The target is a bacterial acylphosphatase: MVKKSIERLHATVFGRVQGVSFRFYTRDTASELDLTGWVANRYDGSVEVVAEGPRAALDRLLEFLHQGPPMARIDQVQHEYFPATGEFKHFTIE

The starting binder was this nanobody, numbered sequentially along the chain: EVQLVESGGGLVQPGGSLRLSCAASGFTIYSSHAIGWVRRAPGKGEELVAYIIVKVGVTDYADSVKGRFTISADISKNTAYLQMNSLRVEDTAVYYCAKLRFAGGQVYAHWGQGTLVTVSS

The two are predicted to dock like this:
């Protein structure tokens, strides 16, 4: 079994980020990076993302979260890294 | 059937260079799964040396080899490469090409038979 630190990115994206296909683009991006986890809309208008994988792939997802899909306006991305729990098998929209 | 065939190992002096090749079959390396190199040295566990996710251009390296090793891929030949420069005695190991998955918080690997790299005066 190969040793590699698998981490968790927990991010919240603020701005005009709902109703702009943000969750669809996030799922597609995460899947192309072989990440697992989920993305969800929050009632306060933000988008919450939890992703697990190697740090290099998580950093690329974080870059996407700062960019957003074409119709989005990103005001702020809050994020933190944790050790992975290993609980996810694929990346889903919640 | 997934197959990975490593080549390019050998005996080299410290400070020397080698290029390892990994010919893949049964899947395309142009994918979202990482392909990379794992090494096993006596008295040490398995170390993920480098990997590339070819479809999106993500690469990563172990701290022990950063700045000395470069991973690359040739999609037309379905082959990954590890260019190893400034080799040190501690780089001595059997090097395995591996198809990697990171889903589920674990590294899952399918790997080849390995190629021996010996760095010695």
């Amino acid at each position: 079994m190969v040793k590699k630190s698998i981490e968790r990115l927990h991010a919240t994206v603020f701005g005009r980020v709902q109703g702009v296909s943000f969750r669809f683009y996030t799922r597609d991006t995460a899947s192309e990076l072989d990440l697992t986890g989920w993305v969800a809309n929050r009632y306060d208008g933000s988008v919450e993302v939890v992703a697990e994988g190697p740090r290099a792939a998580l950093d690329r997802l974080l870059e996407f979260l700062h960019q957003g899909p074409p119709m989005a306006r990103i005001d702020q991305v809050q994020h933190e890294y944790f050790p992975a729990t290993g609980e996810f098998k694929h990346f889903t929209i919640e | 059937e997934v197959q990975l065939v490593e080549s390019g190992g050998g005996l080299v002096q410290p400070g020397g260079s080698l290029r390892l090749s990994c010919a893949a079959s049964g899947f395309t390396i142009y994918s979202s799964h990482a392909i990379g190199w794992v090494r096993r040295a006596p008295g040490k566990g398995e170390e993920l040396v480098a990997y590339i996710i070819v479809k999106v251009g993500v690469t990563d390296y172990a701290d022990s080899v950063k700045g000395r090793f470069t991973i690359s891929a040739d999609i037309s030949k379905n082959t990954a490469y590890l260019q190893m420069n400034s080799l040190r005695v501690e780089d001595t190991a059997v090097y395995y090409c591996a198809k990697l998955r990171f889903a589920g918080g674990q590294v899952y690997a399918h790997w080849g038979q390995g190629t021996l790299v010996t760095v010695s005066s």

All structures and effects on binding described here are computational predictions, which only experiments could confirm.

The first step made the replacement V107D in the binder's CDR3, where Val107 rested against Val2 and Lys4 of the target. The result was far inferior by the score to the starting design, which remained the template, the best design so far on which each step builds. The variant had no reliable binding pose. Aspartate might seem a good partner for lysine, but the valine probably supplied a nonpolar surface that a carboxylate could not.

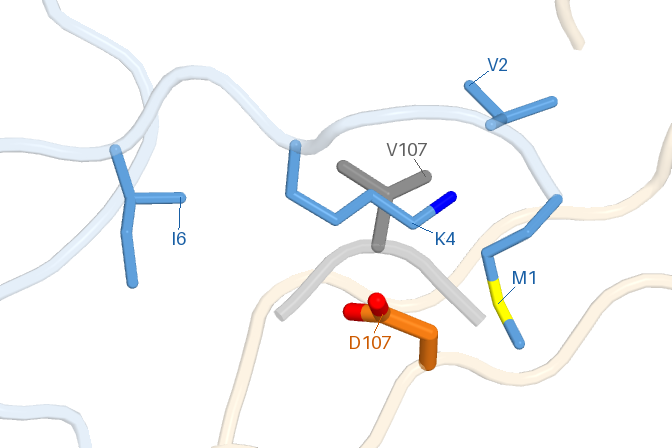
V107D is shown near target Met1, Val2, Lys4 and Ile6, with the old side chain gray, the new one orange and target residues blue. These views use one predicted model apiece and draw its polar contacts as dashes; some don't hold up in repeat predictions, and the text doesn't count them.

The next step, G105D, changed a CDR3 glycine that only grazed target Ile6, Ala84 and Gly86. Predicted affinity fell steeply, and the binder could not be placed with confidence. The loop may have had little room for a side chain here, or needed a backbone shape that glycine adopts most easily.

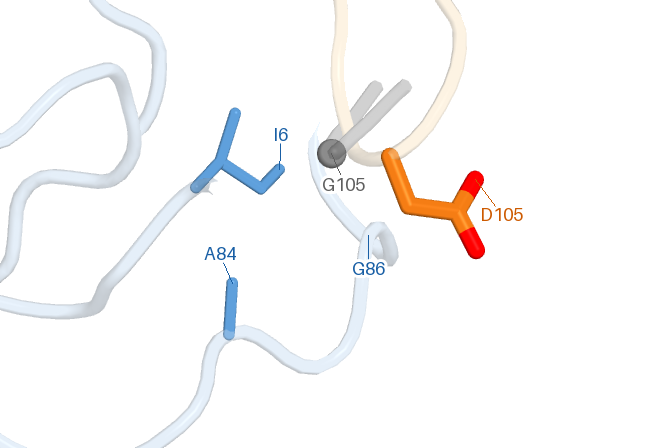
G105D is shown beside target Ile6, Ala84 and Gly86.

K55R+V107L combined two conservative replacements. Lys55 in CDR2 brushed target Glu32, while Val107 lay against target Val2 and Lys4. The pair was predicted to be severely damaging, and no dependable complex emerged. Both new side chains are larger, so crowding was plausible, but neither could be blamed individually.

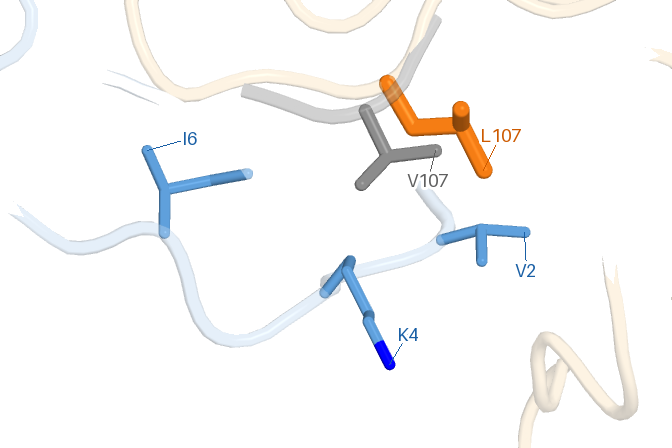
V107L is shown with target Val2, Lys4 and Ile6.

A109I enlarged a CDR3 alanine in marginal contact with target Val2. It was inferior by the score. Ile109 found no stable partner, and contacts shifted along the loop: binder Phe102 met target Lys4, and binder Gln106 touched target Lys3 and hydrogen-bonded to the Lys4 backbone. Meanwhile the binder lost its Arg101 salt bridge to target Asp34, its Gly104 backbone bond to target Phe88 and its Val107 contact with target Val2. The extra bulk seems to have displaced CDR3.

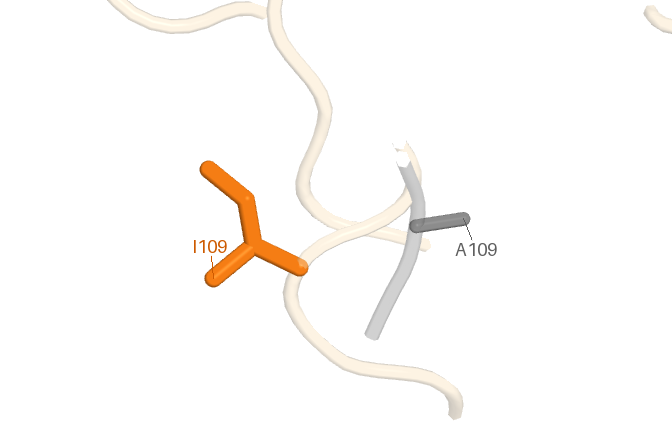
A109I is shown with the old binder laid onto the new pose, where no target residue is near enough to draw.

In H33N+V56F, His33 of CDR1 had only skimmed target Asp34, whereas Val56 of CDR2 had nestled against target Glu32 and Leu33, its backbone hydrogen-bonded to target Arg60. Predicted affinity fell sharply, with no credible pose. A phenyl ring may have been too large for the valine's site, although the histidine replacement could also have contributed.

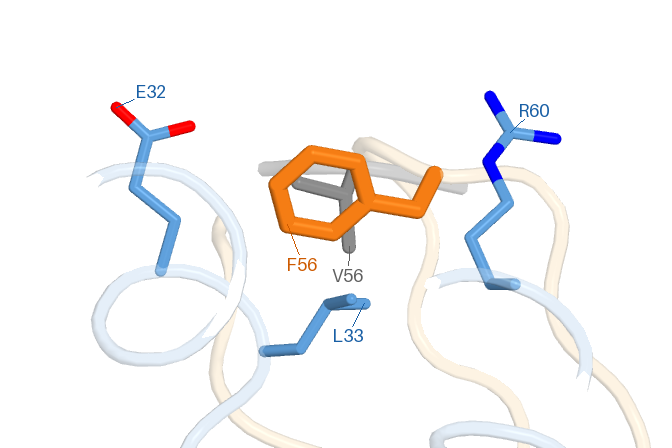
V56F is shown among target Glu32, Leu33 and Arg60.

F102L+V107Y altered two CDR3 residues. Phe102 lay against target Ile6 and Pro54 and bonded through its backbone to target Asp34, while Val107 covered target Val2 and Lys4. The variant was far inferior by the score, and its placement was uncertain. Shrinking one hydrophobic residue while enlarging the other probably spoiled the fit at one or both sites.

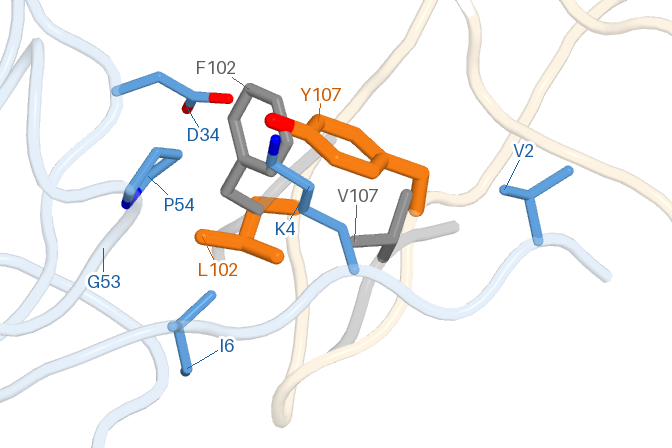
F102L+V107Y is shown with target Val2, Lys4, Ile6, Asp34 and Pro54.

Then came S32K+A103G. Binder Ser32 touched target Glu32 and hydrogen-bonded to its backbone, and binder Ala103 sat at the fringe of target Asp34, Thr36 and Lys89. This was predicted to be highly damaging, and it left no trustworthy pose. Lysine may not have fitted where serine did, or glycine may have loosened CDR3.

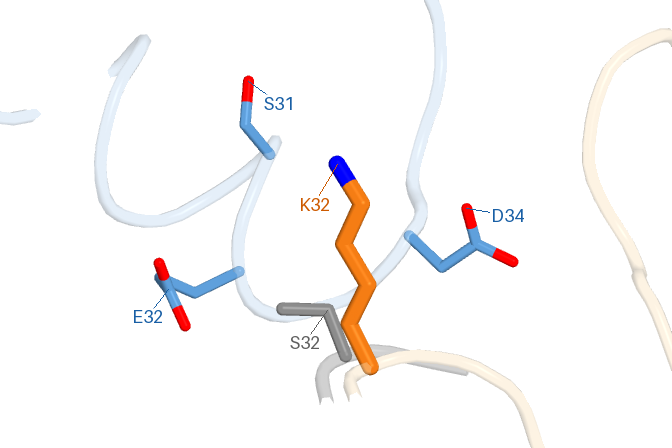
S32K is shown beside target Ser31, Glu32 and Asp34.

V56N changed only the CDR2 valine that contacted target Glu32, Leu33 and Arg60. Predicted affinity fell a long way, and no binding mode was clear. Asparagine is close to valine in size but polar, which suggests that nonpolar contact near target Leu33 mattered.

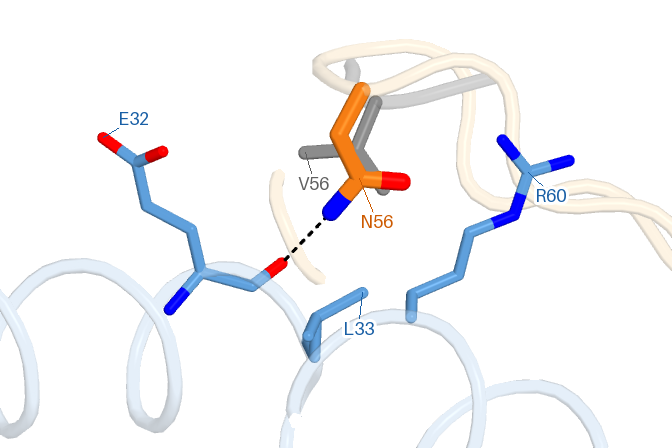
V56N is shown with target Glu32, Leu33 and Arg60.

G57Q+G104Y gave side chains to two glycines. Gly57 in CDR2 scarcely reached target Arg60, and Gly104 in CDR3 shared a backbone hydrogen bond with target Phe88. The pair was superior by the score and became the template. Tyr104 kept that bond and spread against target Glu87, Phe88 and Lys89, while the Gln57 backbone bonded to target Arg60. Binder Glu46 gained a backbone bond with target Lys3, and binder Phe102 settled against target Asp34. In exchange, the binder gave up its Ser32 hydrogen bond and Val56 contact with target Glu32, and its Arg101 salt bridge to target Asp34. The surface covered by the tyrosine is an attractive explanation, but the two replacements were never separated.

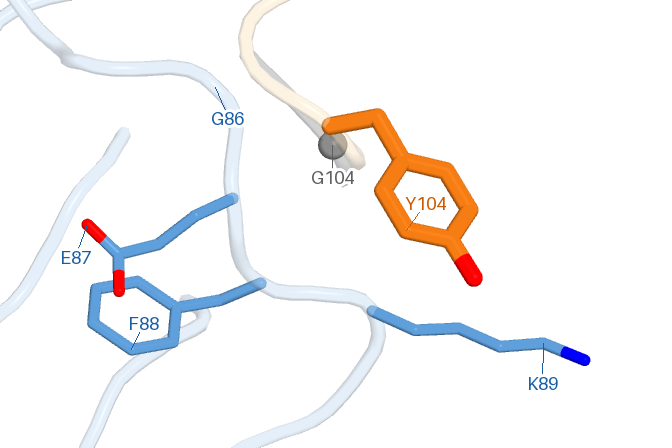
G104Y is shown against target Gly86, Glu87, Phe88 and Lys89.

R101Y+G105M changed two lightly engaged CDR3 residues, Arg101 near target Asp34 and Lys89, and Gly105 near target Ile6 and Gly86. Predicted affinity fell far below that of the new template, and the complex was poorly defined. This fitted a need for glycine at binder position 105, though losing the arginine might also have mattered.

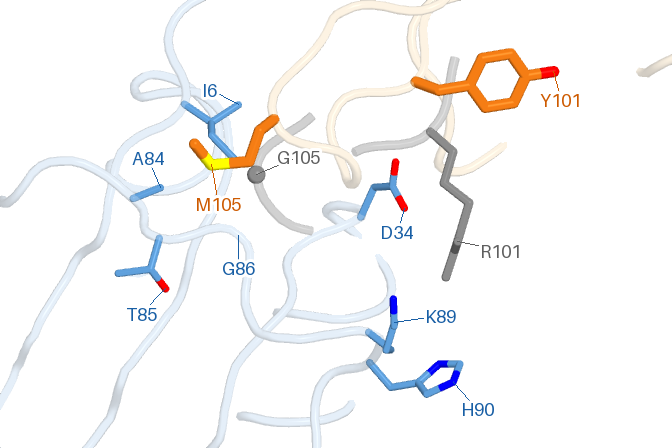
R101Y+G105M is shown with target Ile6, Asp34, Gly86, Lys89 and His90.

In Y51K+L100V, the CDR2 residue Tyr51 had leaned on target Pro54, and Leu100 of CDR3 had just reached target Asp34. The variant was far inferior by the score and had no convincing pose. Aromatic rings sit well against proline, and a flexible, charged lysine was probably a poor substitute, although the valine's share is unknown.

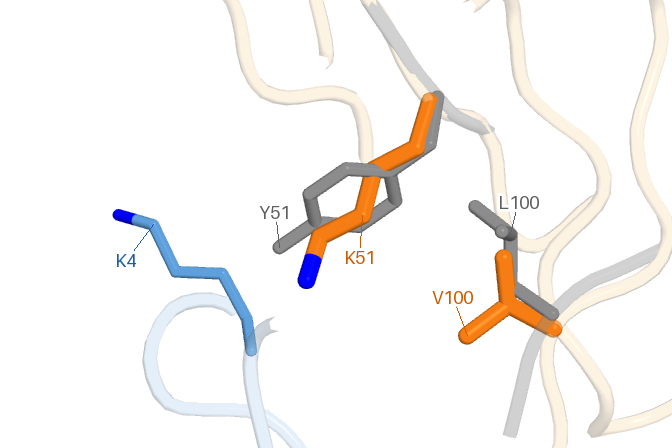
Y51K+L100V is shown near target Lys4, with the old binder laid onto the new pose.

K55H+V56Y changed neighbors in CDR2. Lys55 lightly touched target Glu32, while Val56 met target Leu33 and bonded through its backbone to target Arg60. The step was predicted to be strongly damaging. His55 remained peripheral, but Tyr56 contacted target Thr29, Glu32, Leu33 and Arg60 and hydrogen-bonded to Glu32. However, the backbone bonds from binder positions 56 and 57 to target Arg60 disappeared, as did that between binder Glu46 and target Lys3. The ring may have gained its local contacts by shifting the whole binder.

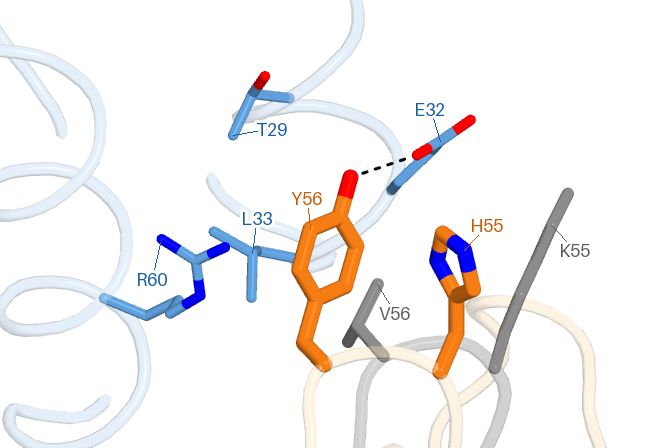
K55H+V56Y is shown with target Thr29, Glu32, Leu33 and Arg60.

Y51F removed the hydroxyl from the binder ring lying on target Pro54. Predicted affinity rose, and the replacement joined the template. Phe51 kept the proline contact and nothing else changed, so the contacts do not explain the gain. Perhaps the hydroxyl had been partly buried without a good partner.

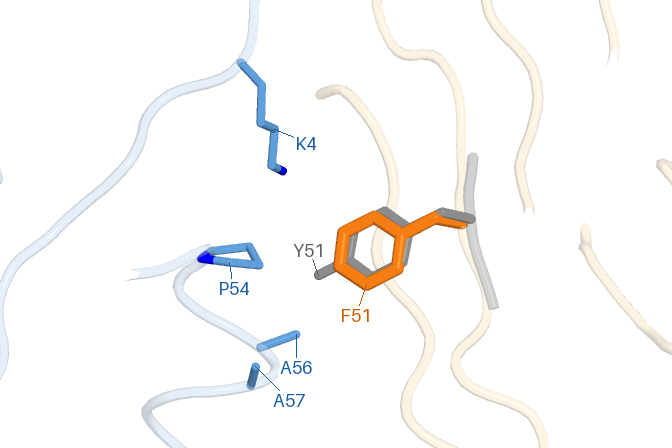
Y51F is shown with target Lys4, Pro54, Ala56 and Ala57.

F51V+A103S replaced that same ring on target Pro54, together with binder Ala103, which lay just within reach of target Thr36, Phe88 and Lys89. It was far inferior by the score, with no reliable placement. Valine was probably too short to cover the proline, though the serine could have added to the loss.

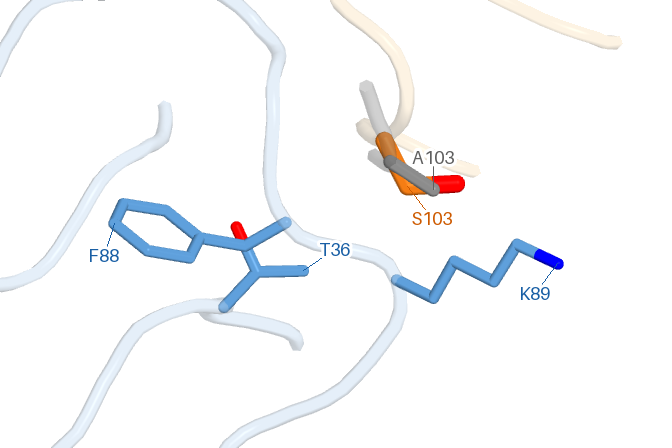
A103S is shown beside target Thr36, Phe88 and Lys89.

F102K put a charge in place of the CDR3 phenylalanine, which now rested on target Asp34 and Pro54 and retained its backbone bond to Asp34. Predicted affinity fell heavily, and the pose became uncertain. Any attraction to the aspartate apparently could not make up for losing a broad hydrophobic ring.

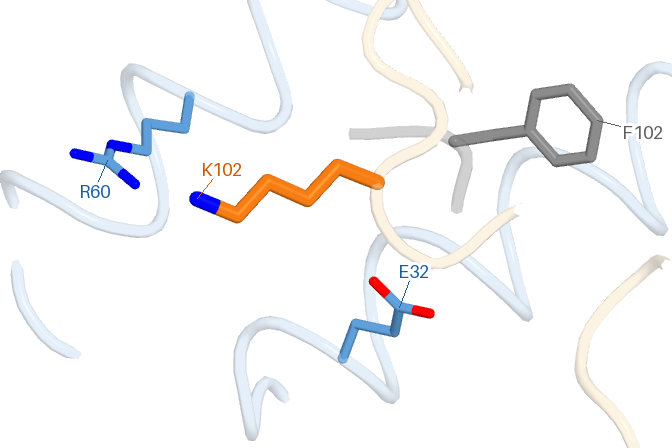
F102K is shown near target Glu32 and Arg60, with the old binder laid onto the new pose.

G105S added a small side chain to the CDR3 glycine bordering target Ile6 and Gly86. It was predicted to be very damaging. Ser105 made contact with target Ile6, and binder Ser32 regained its bond to the target Glu32 backbone. Yet the binder lost its Glu46 backbone bond to target Lys3, its Asp60 salt bridge to target Lys4 and its Phe102 backbone bond to target Asp34. That even serine did this points to limited space or backbone geometry more than to charge.

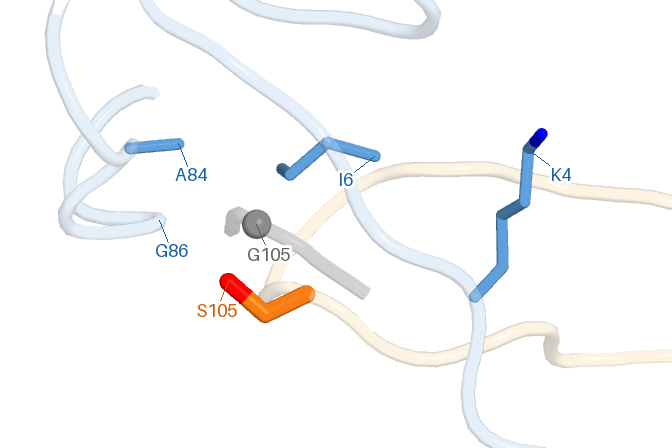
G105S is shown with target Lys4, Ile6, Ala84 and Gly86.

I53L+L100I exchanged two side chains for their isomers. Ile53 in CDR2 lay against target Leu33, and Leu100 in CDR3 grazed target Asp34. The pair was predicted to be advantageous and became the template. Both new residues kept the same partners, while binder Lys55 and Val56 closed onto target Glu32 and binder Phe102 onto target Ile6. Altered branching at either position may have let the loops sit more snugly.

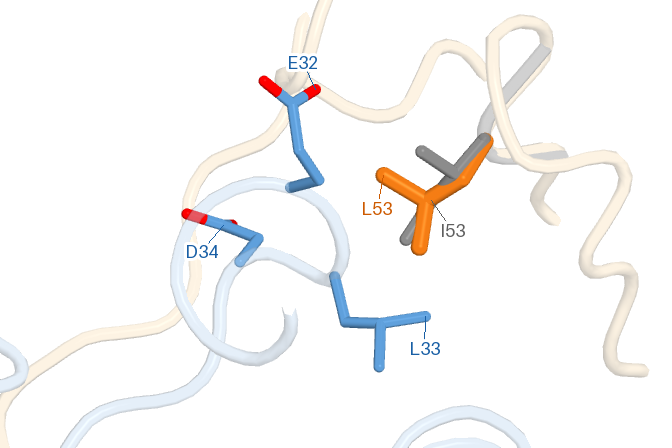
I53L is shown beside target Glu32, Leu33 and Asp34.

V56N+V58Q replaced two CDR2 valines with amides. Val56 contacted target Glu32, Leu33 and Arg60, and Val58 lay against target Ala56 and Arg60. Predicted affinity fell greatly, with no well-defined complex, so the template stood. V56N had already been strongly unfavorable alone, which leaves the effect of V58Q unresolved.

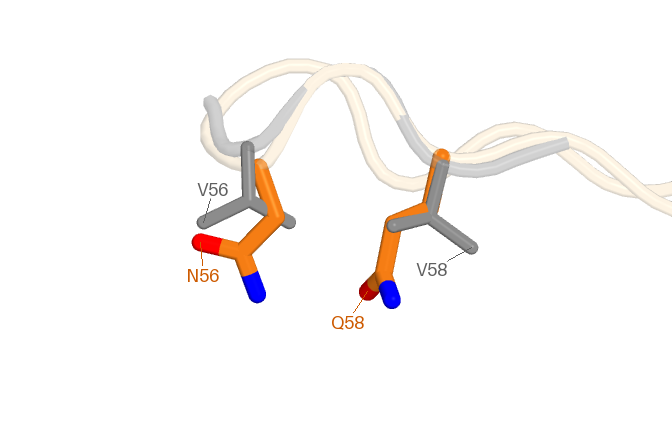
V56N+V58Q is shown with the old binder laid onto the new pose, where no target residue is near enough to draw.

The best design overall carried Y51F+I53L+G57Q+L100I+G104Y. It was far superior to the start by the score, and its interface was predicted with confidence.

Its sequence was: EVQLVESGGGLVQPGGSLRLSCAASGFTIYSSHAIGWVRRAPGKGEELVAFILVKVQVTDYADSVKGRFTISADISKNTAYLQMNSLRVEDTAVYYCAKIRFAYGQVYAHWGQGTLVTVSS

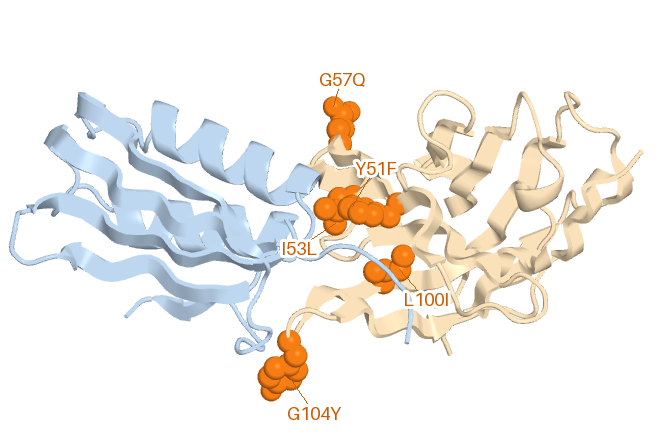
The whole final complex is shown with the target pale blue, the binder pale orange and the side chains that differ from the start as orange spheres.

For this target, the predictions favor closely fitted nonpolar side chains supported by backbone hydrogen bonds. Target Pro54 is best met by phenylalanines at binder positions 51 and 102, with the latter also reaching target Ile6 and Asp34. The target's N-terminal stretch, Val2 to Lys4, suits a compact Val107 in CDR3. The binder's framework helps there through Val38 and Trp111 and the backbones of Glu46 and Leu48, and Asp60 of CDR2 adds a salt bridge, although none of these was varied.

Against the target helices bearing Glu32, Leu33, Ala56 and Arg60, the favored binder has aliphatic residues at 53, 56 and 58, a salt bridge from Lys55, and backbone bonds from 56 and 57. The target loop from Glu87 to Lys89 accommodates a tyrosine at binder position 104. That tyrosine was favored only in combination with Gln57, just as binder Leu53 was with Ile100.

The predictions argue against replacing binder Gly105, putting lysine at 102 or aspartate at 107, or making 56 polar. On the less direct evidence of paired replacements, they also discourage enlarging 56 or 107 and removing the ring at 51. New local contacts are not expected to help when they come at the cost of the backbone bonds that hold the binder in place.